A glutamate at the head of a valine-isoleucine-valine stretch of strand was the landmark of this site, on a DUF1273 domain-containing protein from Streptomycetaceae.

The target sequence was: MTVYAVTGHMDLTDDSVALVRETLRELLTADAGDLVGVSCIAAGSDSVFAEELLAAAGRLIVVLPSQNYRDTKVTPEHAAVFDHLVESATEVIVMPHESANRAAYEAANAELLRRGDRLVAVWDGTPPSGKGGGTADTVGMARAQGLEVEVVWPEGAVRRH

The 63-residue minibinder started as: KEKRIKIVFFKGDNRLEVELKYYPEEDKEELYDKVREEFSDFIKDGLITEEEMEAILKIFFKV

Structure prediction before any mutation:
Amino acid sequence: MTVYAVTGHMDLTDDSVALVRETLRELLTADAGDLVGVSCIAAGSDSVFAEELLAAAGRLIVVLPSQNYRDTKVTPEHAAVFDHLVESATEVIVMPHESANRAAYEAANAELLRRGDRLVAVWDGTPPSGKGGGTADTVGMARAQGLEVEVVWPEGAVRRH
Amino acid sequence: KEKRIKIVFFKGDNRLEVELKYYPEEDKEELYDKVREEFSDFIKDGLITEEEMEAILKIFFKV
């Protein structure tokens, strides 16, 4: 059994989402063992990973950065996907923060890495912005802990401006 | 077919867990009562507030 943690960009173009989805599908279906994934199910990479994990008959662990996350950070456009993924999860971890700030995101990322055997990072290689809690920060934390990081950035993938 | 979901949450240094077993076709009002009963000891012991429990339940029950 391999536990895959996911991190990645939220701001992918529609064409890039399709490319990332195909790559993640190939990665997950190539694993013949029991699949477990842990995701914060943010819009974009986190949710695409969770959807492909479930399609491959994997088990989903959801990490929510704060108690009020659904009410404050889930947009109307993401709500249906978010709710479906929560309903499909076998474990939901709610971090001890009242609201989703930098500390909450950092704690959620640490929990992802504690649960994961390896990290799948949907990441264009952009260095940390200085704000903390982002994709590059999570990759850095994973590497510092000695966790294997598989970077997923298919040729042609582009972030929105 | 029966679904099982483990809800894990943290309050300070405490890791708190509730496991729910339910059928998707089950009456949502009855399911909500089961969930409240599972959290009742945490509320009684002061480990979470009613407001915190309601916020967590809203994640799982959209009605």

All structures and effects on binding described here were computed, and none was checked by experiment. The starting design, which had no reliable pose on the target, served as the first baseline, the best design so far on which each round's mutations were made.

Round 1 combined K6->Q in the binder's first strand, R15->L in its second strand and I59->K in its second helix, and scored below the baseline. Neither design docked convincingly, so contacts could not explain the difference.

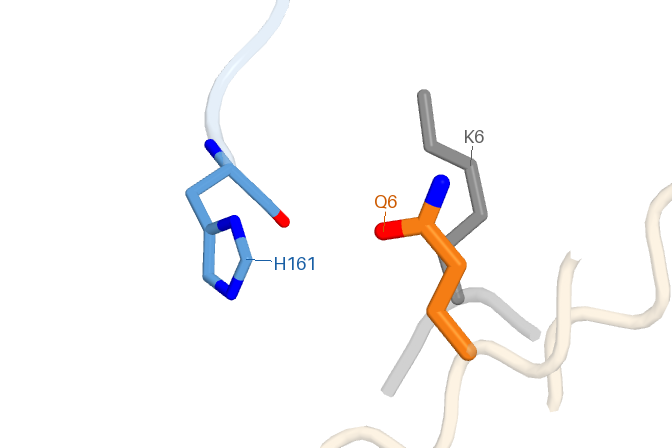
Binder K6->Q with target H161, the old binder laid onto the new pose; in close-ups the old side chain is gray, the new one orange and target residues blue. In every panel, a dashed line is a polar contact in that particular model; a bond that most other predictions lack is treated as absent in the text.

Round 2 tried K3->D in the first strand with E52->I and F60->L in the second helix, and came out behind in the prediction. The placement remained uncertain, and all three were dropped.

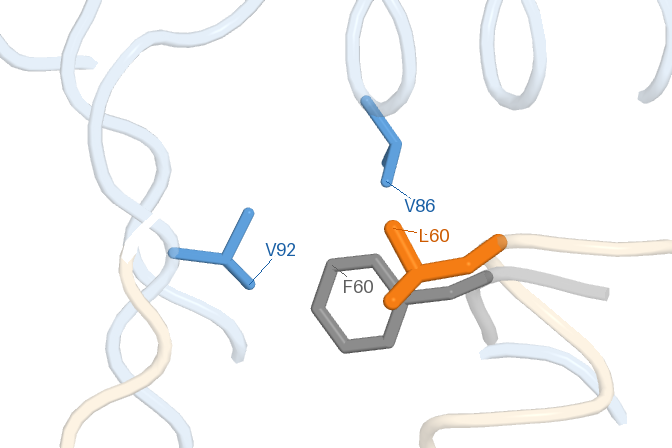
Binder F60->L with target V86 and V92.

With V8->T in round 3, the modelled interface improved. A well-defined pose appeared, in which the binder's first strand paired with the target's strand. Binder T8 made backbone hydrogen bonds with target V92 and V94, rested against I93 and hydrogen-bonded to E91. Threonine keeps valine's strand-friendly branched shape but adds a hydroxyl, which probably suited a position between a hydrophobic side chain and a carboxylate. T8 entered the baseline.

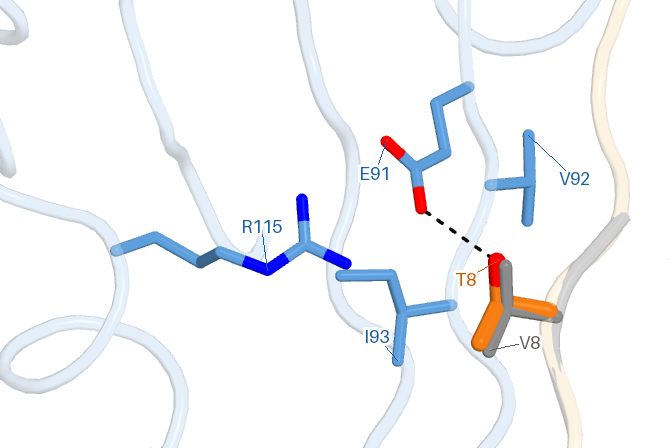
Binder V8->T with target E91, V92, I93 and R115.

Round 4 brought K3->R, I5->V and A55->V, and was superior by the score. Binder K3 had only grazed target E87, whereas arginine lay against it and hydrogen-bonded to the backbone of V86, E87 and A89. Binder V5, like the isoleucine before it, only skimmed the target. In the second helix, V55 turned alanine's faint touch on target Q67 into packing against Q67 and V94, although binder F60 lost target V92. All three were carried forward, their individual shares unknown.

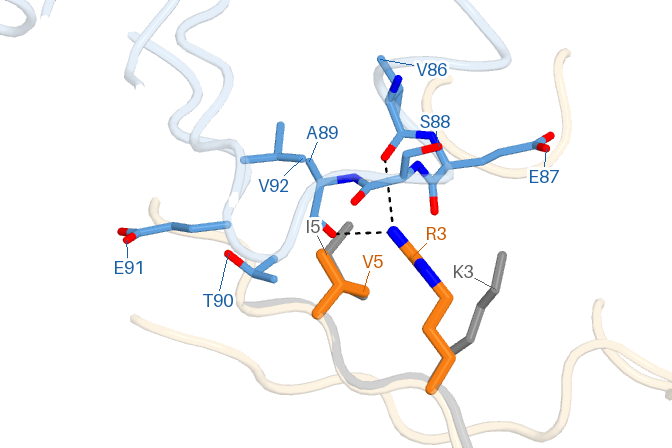
Binder K3->R and I5->V with the target stretch from V86 to V92.

F60->W, in round 5, scored below the baseline. The larger ring kept phenylalanine's contact with target V86 and added V92, but binder R3 stopped packing against target E87. The extra bulk may have disturbed the fit nearby, and F60 stayed.

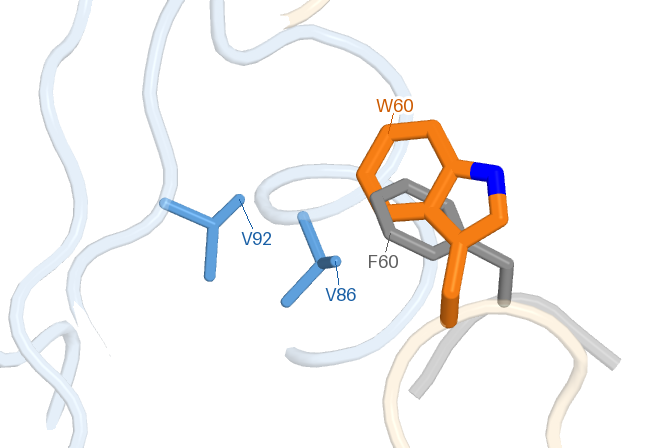
Binder F60->W with target V86 and V92.

In round 6, R3->S made the modelled interface deteriorate. Serine held no lasting contact, giving up arginine's hydrogen bonds to the target backbone and its packing on E87. Binder F60 regained target V92, but R3 was retained: its reach and multiple hydrogen-bond donors appeared to matter.

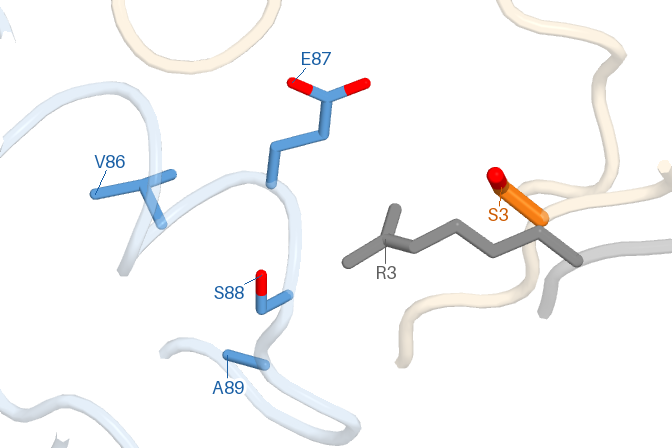
Binder R3->S with target V86, E87, S88 and A89.

Round 7 joined F9->L, K28->F in the first helix and K58->R in the second, and scored about level with the baseline. Binder L9 still lay against target V94, F28 lost lysine's faint touch on target E87, and R58 merely brushed target D71, where lysine had formed a salt bridge. Elsewhere, binder F10 gained target E111 and binder F60 gained target V92. Gains and losses may have cancelled, and nothing was adopted.

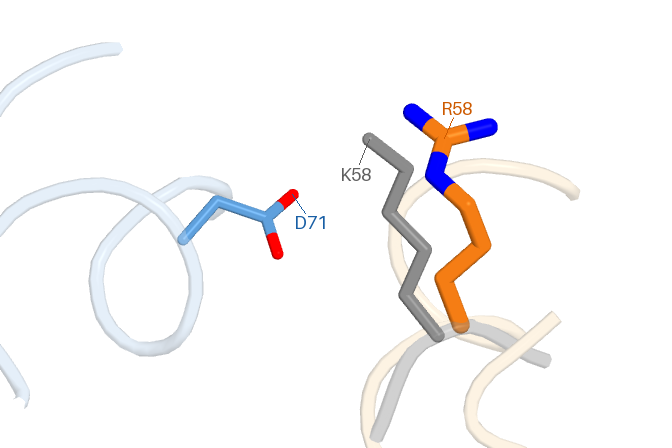
Binder K58->R with target D71.

I7->Q, in round 8, fell far behind in the prediction. Binder I7 had only lightly touched target V92 and V94, yet with glutamine the pose became unreliable. Those sparse contacts hardly explained so large a loss; isoleucine may have helped hold the pairing strand in shape. It stayed.

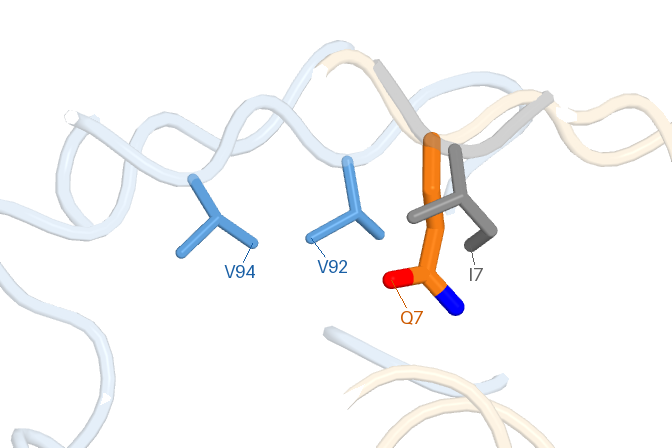
Binder I7->Q with target V92 and V94.

Round 9 made K6->Q, I7->V and F9->Y, and was far inferior by the score. In the baseline, binder K6 paired through its backbone with target T90 and V92 and formed a salt bridge with E91, while binder I7 and F9 both met target V94. The variant had no dependable pose and was discarded. With three changes in one strand, none could be singled out.

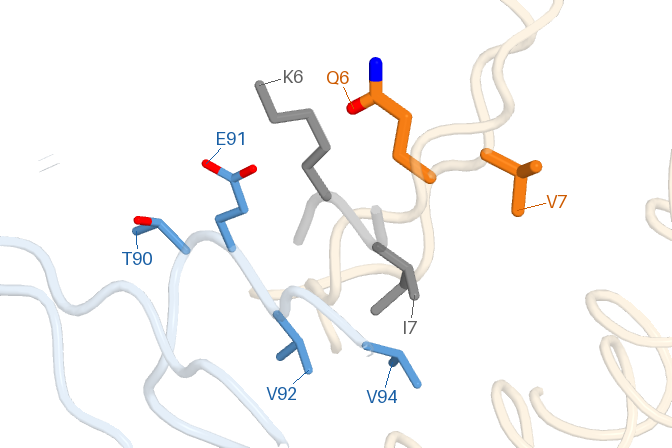
Binder K6->Q and I7->V with target T90, E91, V92 and V94, the variant laid onto the earlier design's pose.

Under R3->H, V5->A and T8->V in round 10, the modelled interface deteriorated sharply. The defined pose vanished, and with it binder R3's hold on the target backbone and T8's hydrogen bond to target E91. This agreed with rounds 3 and 6, though it isolated no mutation, and the baseline stood.

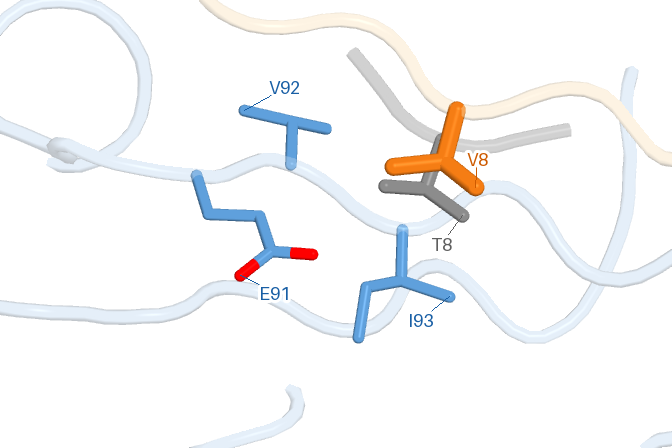
Binder T8->V with target E91, V92 and I93, the variant laid onto the earlier design's pose.

K58->L, in round 11, left the score essentially unchanged. Leucine gave up the salt bridge to target D71 and found no stable partner, while binder F10 picked up target V94 and binder F60 picked up target V92. As in round 7, the bridge seemed dispensable or easily offset. Lysine remained.

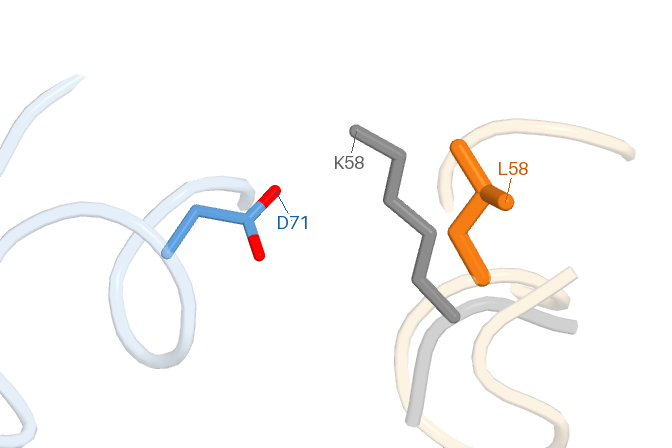
Binder K58->L with target D71.

Round 12 tested T8->Q, which scored below the baseline. Glutamine reproduced threonine's contacts, including the hydrogen bond to target E91, and binder F10 and F60 made the same gains as in round 11. However, binder K6 lost its salt bridge to E91. The longer, more flexible side chain may have competed for that glutamate or steadied the strand less well, and T8 was kept.

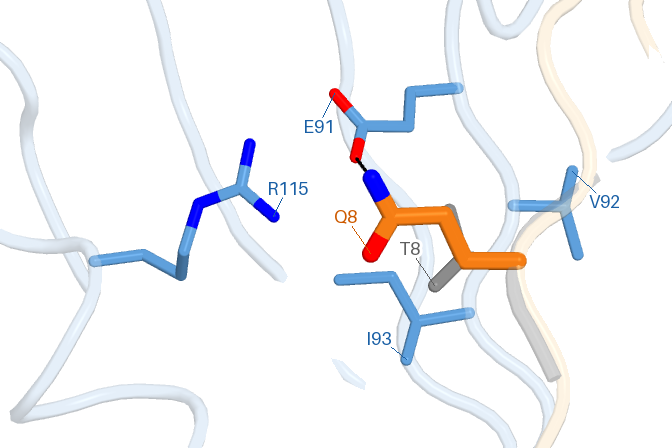
Binder T8->Q with target E91, V92, I93 and R115.

Round 13 combined K6->E, F10->Y and R15->K, and came out behind in the prediction. Binder E6 kept the backbone pairing but set a negative charge beside target E91. Binder Y10 preserved packing on target I93, M95 and P96, adding a backbone hydrogen bond with V94 and both packing and a hydrogen bond with E111. Binder K15 lost arginine's salt bridge to target E111, along with its proximity to the like-charged R114 and R115. The lost charge pairs plausibly outweighed any benefit from tyrosine, and the set was dropped.

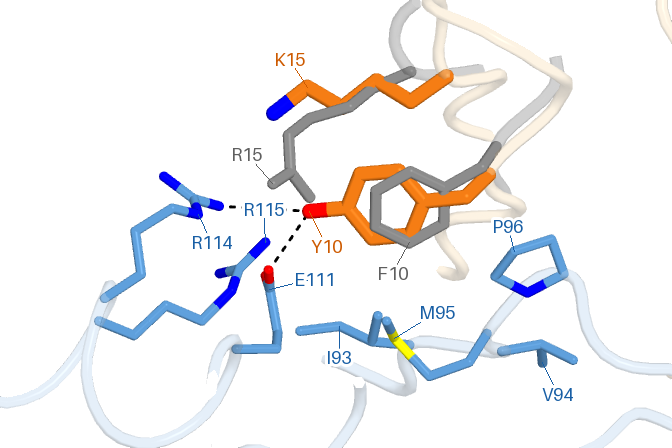
Binder F10->Y and R15->K with target I93, V94, M95, P96, E111, R114 and R115.

With I59->L in round 14, the modelled interface improved greatly. Isoleucine had contacted target L64, while leucine reached both L64 and F82, and binder F10 settled against target V94. Leucine branches farther from the backbone and suits helices, which probably let it fit this hydrophobic patch more closely at the same size. L59 joined the baseline.

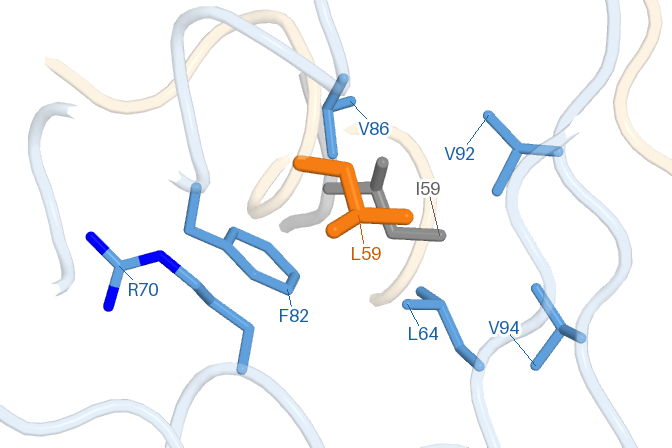
Binder I59->L with target L64, R70, F82, V86, V92 and V94.

F9->L, made alone in round 15, scored far below the baseline. Leucine still touched target V94, but binder F10 and V55 both lost that residue, and binder K58 no longer packed against target D71; binder K62 gained target D83. The ring, which was retained, may have organized the packing around V94. The same mutation had been tolerated in round 7, so its cost apparently depended on the accompanying mutations or on L59.

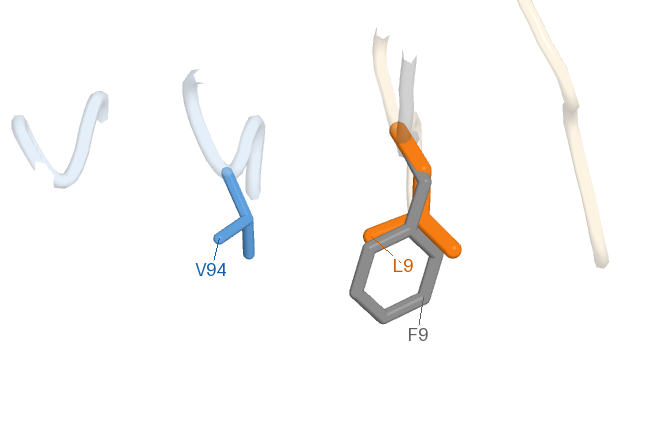
Binder F9->L with target V94.

E52->Q, in round 16, was inferior by the score. Binder E52 had no persistent target contact, glutamine just brushed target Q67, and binder R15 gained packing on target R114. These changes offered no clear explanation, and E52 stayed.

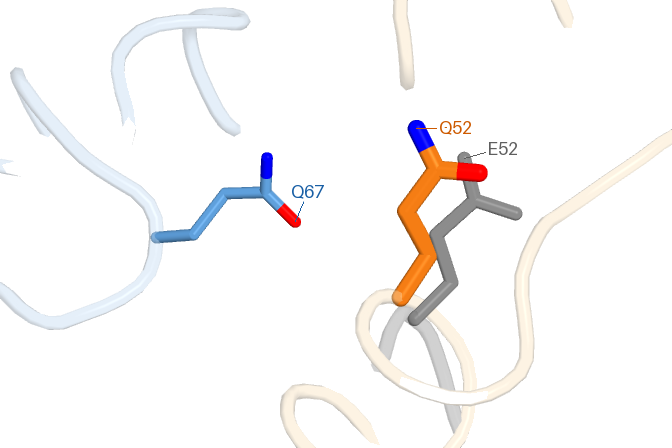
Binder E52->Q with target Q67.

The best design was that of round 14, carrying K3->R, I5->V, V8->T, A55->V and I59->L. It scored far above the start and had a confidently predicted interface.

Its sequence was: KERRVKITFFKGDNRLEVELKYYPEEDKEELYDKVREEFSDFIKDGLITEEEMEVILKLFFKV

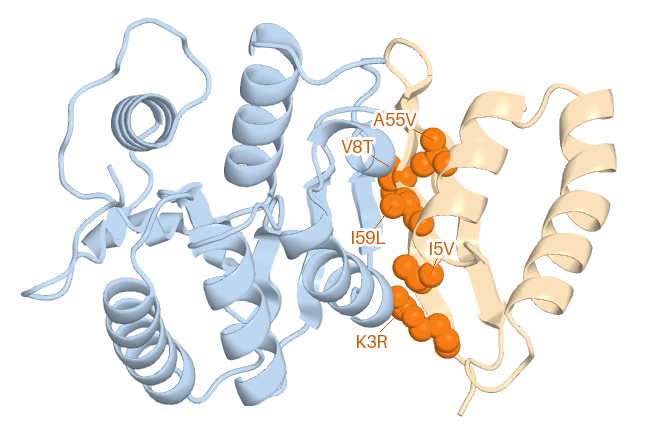
The final complex, with the target pale blue, the binder pale orange and side chains that differ from the start as orange spheres.

Against this target, the predictions favored a binder strand paired with target T90, V92 and V94 through the backbone of binder positions 6 and 8. Position 8 did best with threonine, small and able to hydrogen-bond to target E91, and position 3 with arginine reaching the target backbone at V86, E87 and A89. The hydrophobic part of the interface favored binder I7, F9 and V55 around target V94, F10 along target I93 to P96, F60 on target V86 and, especially, leucine at 59 against target L64 and F82. Binder K6 beside target E91 and R15 opposite target E111 looked worth keeping, though neither was varied alone and K6's salt bridge was absent from the final model. Position 58 was more forgiving.

The predictions disfavored serine at binder position 3, glutamine at 7, 8 or 52, valine at 8, tryptophan at 60 and, alongside L59, leucine at 9. An acidic side chain facing target E91 also looked best avoided.